Target, an ABC-type transport auxiliary lipoprotein component domain-containing protein from Syntrophaceae: MNRTAMLILSALALLAASCASNRPAQFYTLNPAAAQTAAAPADCAVSVGPVFVPAAVDRPQIVLLTGPNQVFISEFDRWAAPLKEDIPRVVAHNLASLLGTSQVTVFPQSTALEASYRVVIDILQMESVSGKEIILDARWTVSSPKDGRALNNRMRIAEPARGGGYAELVAAHSRAFAQLSGRIADTIREMERQKQ

Starting nanobody binder, numbered sequentially along the chain: QVQLQESGGGLVQAGGSLRLSCAASGRTLSDYTVGWFRQAPGKEREFVAAIYWSSGFAYDADSVKGRFAISRDNAKNTVYLQMNSLKPEDTAVYYCAAPDDTKTGSSDSIYDYWGQGTQVTVSS

In silico complex, binder last:
């Protein structure tokens, strides 16, 4: 084998190694984690949304908090859908399970159905603390358009995610949204009791 | 301010059952989460189960799923942990805990009030 052929083979090997160094992006969705059915079905329609998300995490990339004032924004680990869309979807699914009803929709809904309750969620903090936990701090309002009642509250939820990378972080966020959904369901059931 | 008092710990054979109680005083638990944690010697404290007081919605760690059940009694201001099919690896000091507000979750970082703990020992 002559020197020219060896140089060509070496260049081809370097090009092949360079192409093999790229990794594909991984895409994550929140999972509805509230499987527990309430004792009695609620006879009400619920509209979930809008959901407001802090600007710092309102992006395709999953953001990790790596220090008190430092984040890492992964180019290879991404939300599969905007959080403003994925959060109301997962909360609506959780509420349907928790209230024992299929009458839970996502705002803006494609039908003209009148909701008994509207749920607006303002996420104040949604942090993925690297190697430790996730923090969800949210305020929500449940309002009844028919009679003008409204209740609001705030909740801070911490779920551990000490290892396992981004899949474990997304699972921890999913558990936190299940717990938030549980408190929203409690609020709806309280408002239902007051109606009676 | 809430004060939490665990009871019901003890020695039990593997496969047996035990029921822990967490009695609260100083305030009503009506709008709070109550959680159970455990710590074995030389290990980090780990989440076991928690319950939202108002609805009774409960959630538990995978390591105890299907074996432990958390419940509450509003009249007694008490939370229970029913532990079935006990294993030697369930041996630990069990703590109940509550936050000072509407905080919740399975991370111990958000729980502000802790009981003194009750020992559970599971022999083979």
């Amino acid at each position: 084998m002559n020197r020219t052929a060896m140089l060509i083979l070496s260049a081809l090997a370097l090009l092949a190694a360079s192409c093999a160094s790229n990794r594909p992006a991984q895409f994550y969705t929140l999972n509805p984690a509230a499987a527990q059915t309430a004792a009695a079905p609620a006879d009400c329609a619920v509209s979930v949304g809008p959901v407001f998300v802090p600007a710092a995490v309102d992006r395709p990339q999953i953001v990790l908090l790596t220090g008190p004032n430092q984040v890492f924004i992964s180019e290879f680990d991404r939300w599969a859908a905007p959080l403003k869309e994925d959060i109301p979807r997962v909360v609506a699914h959780n509420l349907a399970s928790l209230l024992g009803t299929s009458q839970v929709t996502v705002f803006p809904q494609s039908t003209a159905l009148e909701a008994s309750y509207r749920v607006v969620i303002d996420i104040l903090q949604m942090e993925s603390v690297s190697g430790k936990e996730i923090i969800l701090d949210a305020r929500w309002t449940v309002s009844s358009p028919k009679d003008g009642r409204a209740l609001n509250n705030r909740m801070r939820i911490a779920e551990p995610a000490r290892g396992g990378g981004y899949a474990e972080l997304v699972a921890a966020h999913s558990r936190a949204f299940a717990q938030l959904s549980g408190r929203i369901a409690d609020t709806i059931r309280e408002m239902e009791r007051q109606k009676q | 301010q809430v004060q939490l008092q665990e009871s019901g710990g003890g020695l039990v054979q593997a496969g047996g059952s035990l029921r822990l109680s967490c009695a609260a005083s100083g305030r009503t638990l009506s709008d709070y989460t109550v959680g159970w944690f455990r710590q074995a010697p030389g290990k980090e404290r780990e989440f076991v189960a928690a319950i939202y007081w108002s609805s009774g919605f409960a959630y538990d760690a995978d390591s105890v799923k299907g074996r432990f059940a958390i419940s509450r009694d509003n009249a007694k201001n008490t939370v229970y942990l029913q532990m079935n099919s006990l294993k030697p690896e369930d041996t630990a000091v069990y703590y109940c805990a509550a936050p000072d507000d509407t905080k919740t979750g399975s991370s111990d970082s958000i729980y502000d009030y802790w009981g003194q703990g009750t020992q559970v020992t599971v022999s083979s």

Every structure and outcome described here is a computed prediction rather than a measurement.

## Candidate 1

Problem: Could F57M with T102Q boost the binder's affinity for the target?

Solution: Yes, a boost is predicted, and this candidate becomes the template, the design that further swaps are made on. In CDR2, Phe57 rests against target Leu98, whereas Met57 lies against Gly182. In CDR3, Thr102 hydrogen-bonds to the backbone of target Arg154, while Gln102 pairs backbone to backbone with Arg156 and also bonds to Arg183. The longer polar residue may help link the target's strand and helix, but neither swap can be credited alone.

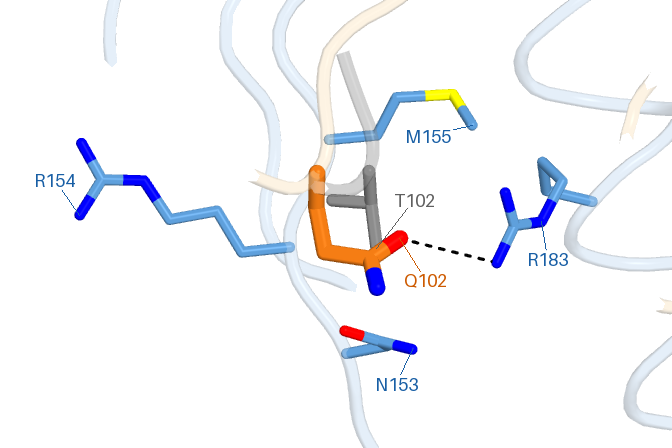
T102Q near target Asn153, Arg154, Met155 and Arg183, with the old side chain gray, the new one orange and target residues blue. Only one of the repeated predictions is pictured each time, with dashes for its possible hydrogen bonds; a bond that most other predictions lack is treated as absent in the text.

## Candidate 2

Problem: Is the S54I and S107R variant a stronger or weaker binder than the template?

Solution: Much weaker, by prediction, with no reliable bound arrangement. Ser54 in CDR2 only grazes target Asp186. Ser107 in CDR3 is more involved, hydrogen-bonding to target Glu133, pairing with the backbone of Ala158 and nestling against Ala158 and Glu159. Arginine might complement the nearby acids but may be too large to fit, though S54I could share the blame.

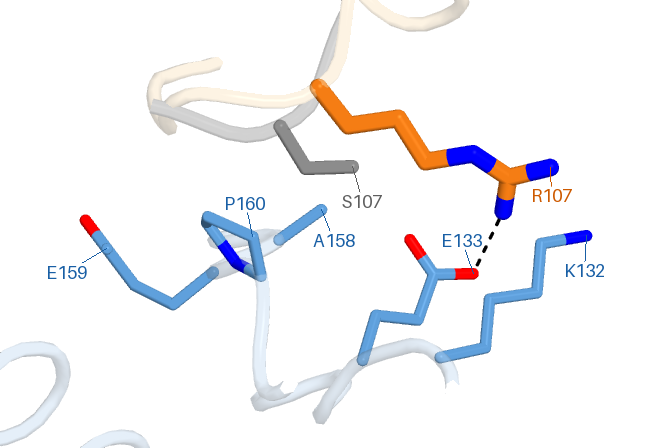
S107R beside target Glu133, Ala158 and Glu159.

## Candidate 3

Problem: Is D101E worth making in the binder?

Solution: Probably, yes. A gain in binding is predicted, and Glu101 joins the template. The swap keeps the negative charge at this CDR3 position and lengthens the side chain by one carbon. Neither residue makes a lasting contact with the target, so the contacts do not explain the gain.

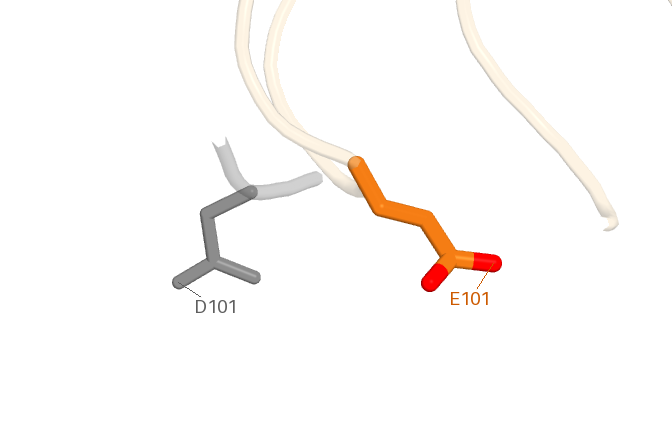
D101E, with no target residue near enough to be drawn.

## Candidate 4

Problem: If D31E is made, would you call the result a stronger or weaker binder?

Solution: Neither; predicted binding is comparable, and the template keeps Asp31. This CDR1 aspartate forms a salt bridge with target Arg183, which the longer glutamate only brushes. Binder Ser107 also loses its packing against target Glu159. Neither contact seems essential.

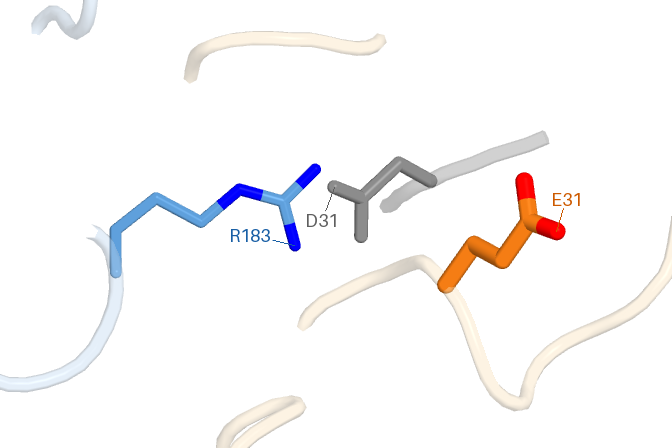
D31E next to target Arg183.

## Candidate 5

Problem: What do K103D and S107V do to the binder's affinity?

Solution: They lower predicted affinity sharply, leaving no dependable model of the complex, and both are dropped. Lys103 in CDR3 makes only glancing contact with target Met155 and Arg156. Valine at binder position 107 lacks the hydroxyl that suits target Glu133 and adds a branch beside the backbone pairing with Ala158. That is a plausible cause, although the charge reversal at 103 may contribute.

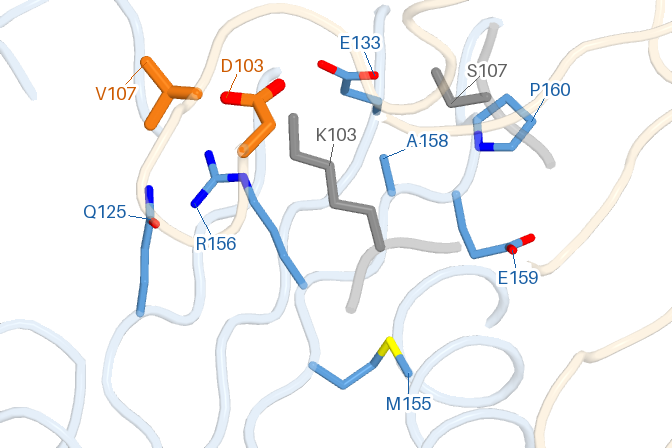
S107V and K103D laid onto the template's pose, near target Glu133, Met155, Arg156 and Ala158.

## Candidate 6

Problem: Could D31E with G105D strengthen binding to the target?

Solution: No, binding is expected to fall steeply. The candidate finds no convincing placement, and the template stands. D31E alone gives up the salt bridge to target Arg183 without clear cost, so suspicion falls on G105D. Gly105 in CDR3 hydrogen-bonds through its backbone to target Gln179, and aspartate adds bulk and charge where there may be room for neither.

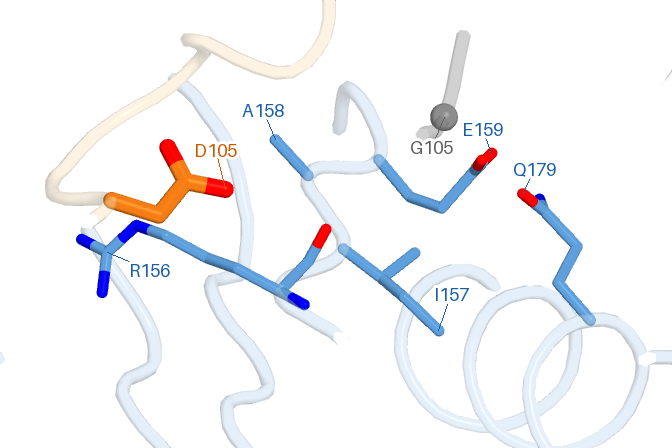
G105D overlaid on the template's pose, among target Ile157, Ala158, Glu159 and Gln179.

## Candidate 7

Problem: Does the G105Y and S109D variant bind more strongly or more weakly than the template?

Solution: Far more weakly, as modelled, with no trustworthy binding position, so neither swap is kept. Tyrosine puts a large ring where the binder's backbone approaches target Gln179. Further along CDR3, Ser109 hydrogen-bonds to target Glu133, and aspartate would set one negative charge against another. Either change could be damaging.

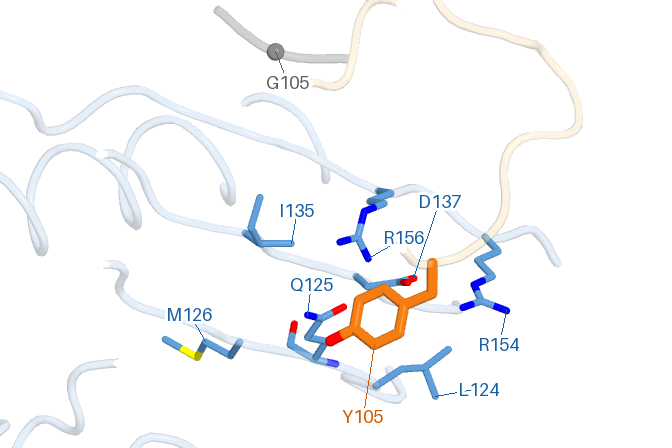
G105Y laid onto the template's pose, with target Gln125, Ile135, Asp137, Arg154 and Arg156.

## Candidate 8

Problem: Is G105V worth making by itself?

Solution: Probably not; binding is predicted to fall a long way, and the template keeps Gly105. The complex, with its backbone bond to target Gln179, is no longer modelled with confidence. Aspartate, tyrosine and valine differ widely, yet all appear in large losses here. The loop probably needs glycine's small size or its unusual backbone freedom.

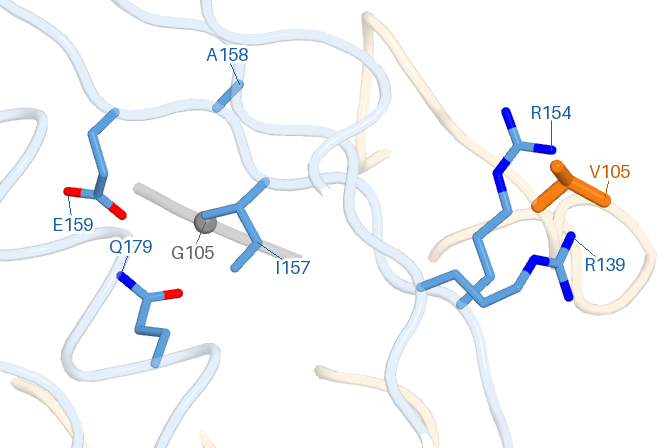
G105V superimposed on the template's pose, near target Ile157, Ala158, Glu159 and Gln179.

## Candidate 9

Problem: With K103W in place, would you call the binder stronger or weaker?

Solution: Much weaker in the prediction, so Lys103 stays. Where lysine skims target Met155 and Arg156, tryptophan presses against Ile135, Arg156, Ile157 and Ala158, and binder Met57 gains packing with target Gly182. However, binder Gln102 loses its bond to target Asn153 and its backbone pairing with Arg156, and binder Ile110 comes away from Arg156. The big ring seems to win its contacts by disturbing the rest of the loop.

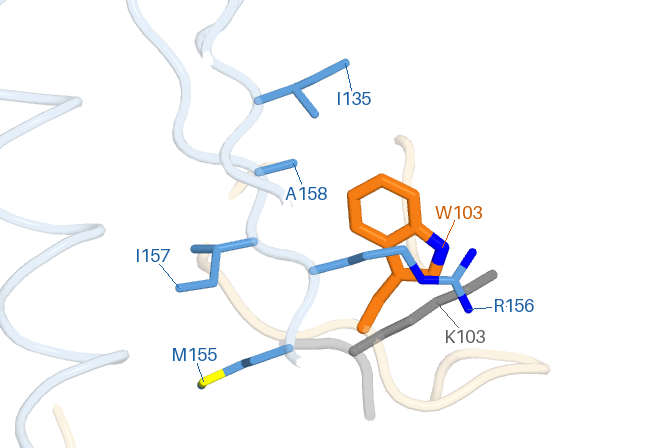
K103W against target Ile135, Arg156, Ile157 and Ala158.

## Candidate 10

Problem: What do D31W and Q102T do to affinity for the target?

Solution: They lower the computed affinity, and the template is unchanged. Trp31 trades the salt bridge with target Arg183 for a backbone hydrogen bond to it and packing against Arg183 and Asp186. Thr102 keeps the backbone pairing with target Arg156 but lacks the bond to Asn153 and contact with Arg154 that Gln102 has in the current template.

Binder Tyr52 and Met57 gain contacts on the target helix, while Ser107 slips off target Glu159. Threonine's shorter reach may explain the decline, in line with candidate 1, but neither comparison isolates it.

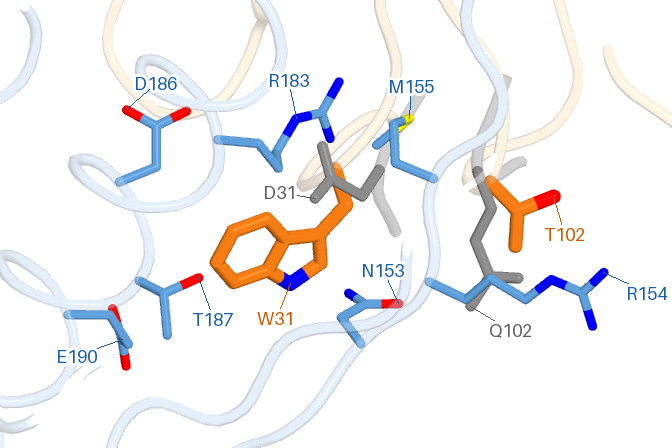
Q102T and D31W with target Asn153, Arg154, Arg183 and Asp186.

## Candidate 11

Problem: Could S107I improve the binder's hold on the target?

Solution: No, a large loss is predicted, with no credible docked structure, and Ser107 is retained. Isoleucine cannot replace the serine's hydrogen bond to target Glu133, and its branched side chain may disrupt the backbone pairing with Ala158. A change at 107 alone is thus enough for a loss like those in candidates 2 and 5.

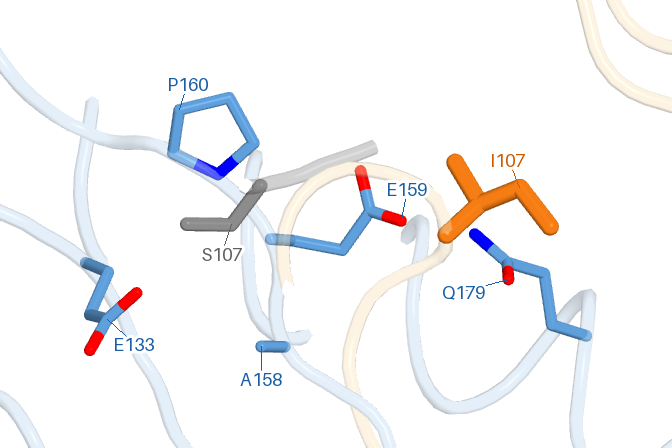
S107I placed on the template's pose, beside target Glu133, Ala158 and Glu159.

## Candidate 12

Problem: Is the Y52K and K103R variant a stronger or weaker binder than the template?

Solution: It is predicted to be far weaker and is set aside. Tyr52 in CDR2 leans on target Arg183. Lys52 does too, and it gains a salt bridge with Asp186, but it brings a positive charge close to that arginine. Arg103 settles against target Arg156, while the bonds from binder Gln102 to target Asn153 and from binder Gly105 to target Gln179 disappear. Charge repulsion, a disturbed CDR3 or both may outweigh the new salt bridge.

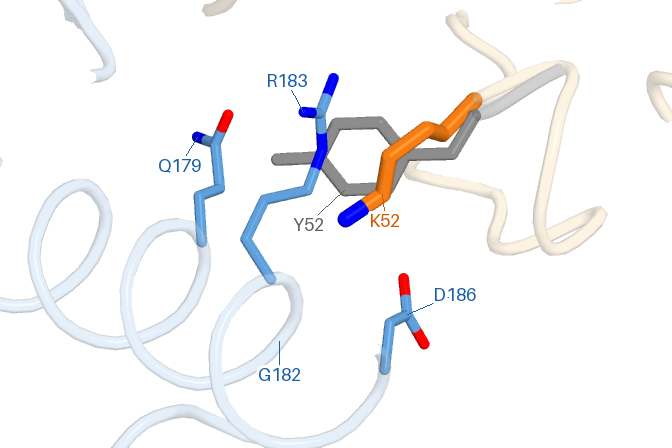
Y52K near target Gln179, Gly182, Arg183 and Asp186.

## Candidate 13

Problem: How about Y52V for the binder, is it worth it?

Solution: Not for binding; no change is expected, and the template keeps Tyr52. Valine still touches target Arg183, so a smaller uncharged side chain appears adequate. Binder Gly105 loses its bond to target Gln179, and binder Ser107 its packing with target Glu159. This suggests that Gly105 matters more for fit than for that hydrogen bond.

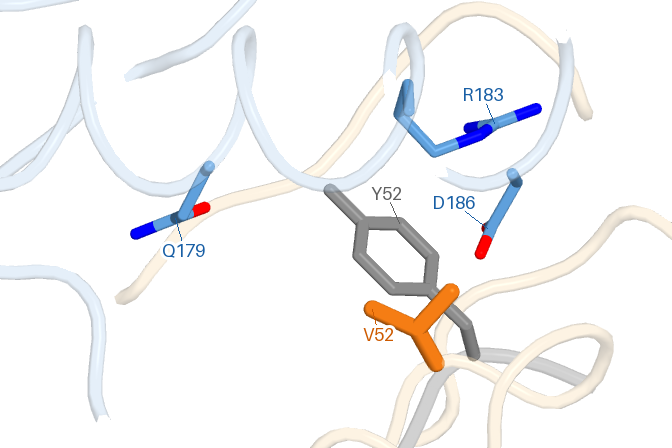
Y52V beside target Gln179, Arg183 and Asp186.

## Candidate 14

Problem: If Y52F and M57F are made, would you call the result a stronger or weaker binder?

Solution: Stronger, by prediction, and it becomes the template. Tyr52 rests on target Arg183, whereas Phe52 covers Gln179, Gly182 and Arg183. Met57 by now only grazes target Leu98 and Gly182, while the restored Phe57 sits against both and against Gln179.

Binder Asp31 gains a backbone bond to target Arg183 and binder Ser55 gains packing with target Asp186, though Ser107 loses its packing with target Glu159. The two flat, nonpolar rings may suit the helix surface left open by Gly182, which has no side chain. Their separate contributions are unknown.

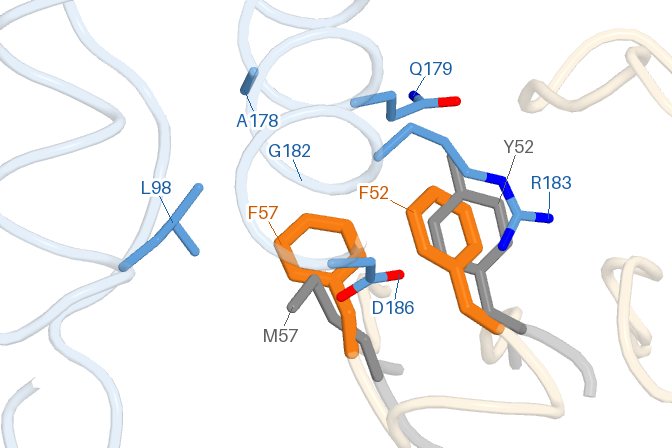
Y52F and M57F with target Leu98, Gln179, Gly182 and Arg183.

## Candidate 15

Problem: What do S107G and I110R do to the binder's affinity?

Solution: They cut modelled affinity severely and leave the binder's placement uncertain, so both are discarded. Glycine removes the hydroxyl that bonds to target Glu133. Ile110 in CDR3 lies against target Arg156 and Ala158, where arginine would introduce a like charge beside Arg156. Either the missing bond or the repulsion could be responsible.

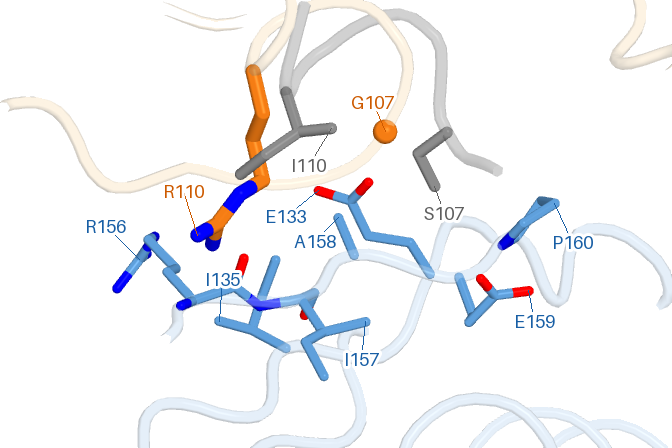
I110R and S107G laid onto the template's pose, near target Glu133, Arg156 and Ala158.

## Candidate 16

Problem: Could S106I boost binding to the target?

Solution: No, binding is predicted to drop greatly, no well-defined complex emerges, and Ser106 stays. This CDR3 serine pairs with the backbone of target Ala158, bonds to Glu159 through both backbone and side chain, and touches Pro160. Isoleucine removes the hydroxyl and probably crowds this close network.

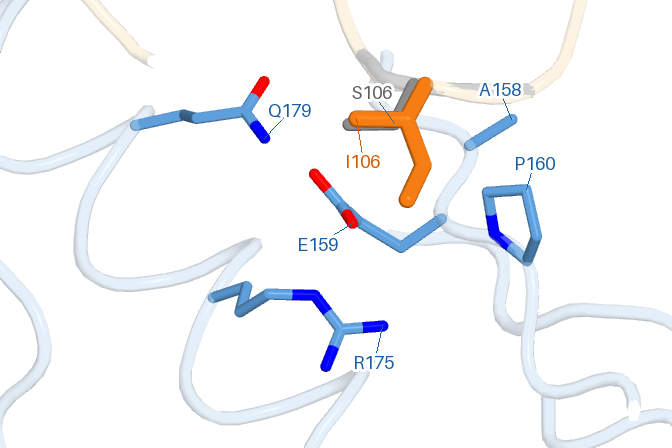
S106I among target Ala158, Glu159 and Pro160.

## Candidate 17

Problem: Is the S109T variant a stronger or weaker binder than the template?

Solution: Neither; it is computed to be about on par, and the template keeps Ser109. Threonine retains a hydroxyl and the hydrogen bond to target Glu133. Its extra methyl group seems to be tolerated without adding anything useful.

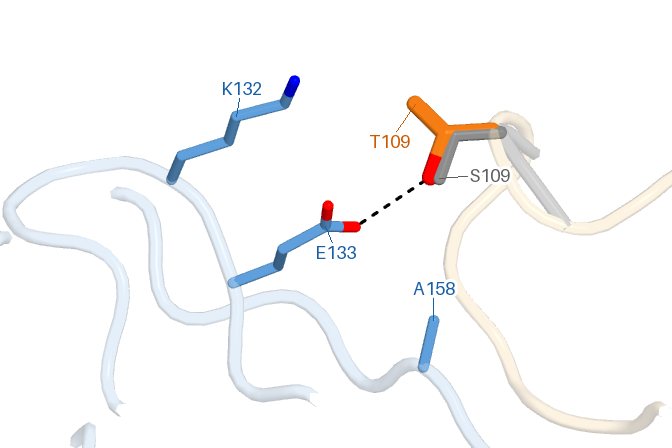
S109T near target Lys132, Glu133 and Ala158.

## The overall best design

Candidate 14 is the best design, and its confidently modelled interface is predicted to bind far better than the starting one. It carries Y52F, D101E and T102Q, with position 57 back at its original phenylalanine.

Final sequence: QVQLQESGGGLVQAGGSLRLSCAASGRTLSDYTVGWFRQAPGKEREFVAAIFWSSGFAYDADSVKGRFAISRDNAKNTVYLQMNSLKPEDTAVYYCAAPDEQKTGSSDSIYDYWGQGTQVTVSS

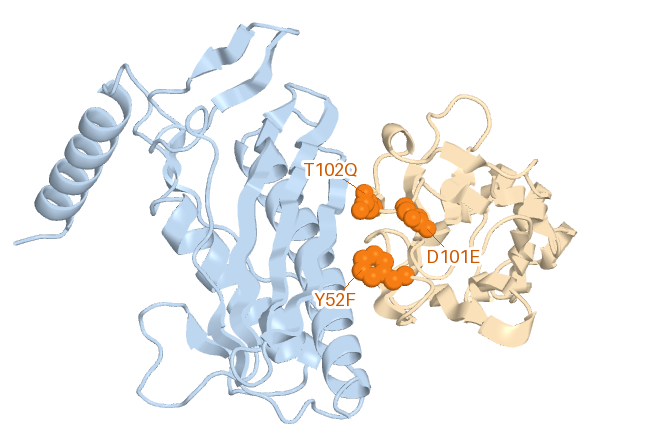
The whole final complex, with the target pale blue, the binder pale orange and side chains that differ from the start as orange spheres.

## What this target wants from a binder

The predictions favor a CDR3 that runs along the target strand at Arg156 and Ala158, with backbone hydrogen bonds from binder Gln102, Thr104, Ser106 and Ser107. They favor glycine at 105 and small hydroxyl side chains facing target Glu159 and Glu133: serine at 106 and 107, and serine or threonine at 109. The best design also keeps Lys103 and the nonpolar Ile110, and Glu101 helps for reasons the contacts do not reveal.

Against the target helix from Gln179 to Arg183, the predictions favor uncharged packing from CDR2, best supplied by phenylalanines at 52 and 57 together. Binder Ser55, Tyr59 and framework Glu44 add polar contacts to target Asp186, Gln179 and Arg162 respectively, though no swap tests them.

The predictions argue against any side chain at binder position 105, bulky or nonpolar replacements at 106 and 107, and tryptophan at 103. Positive charge at 52 or 110 and negative charge at 109 also look risky, though each appears only alongside another swap. Extra contacts seem a poor trade when they disturb the fit of CDR3 along the strand.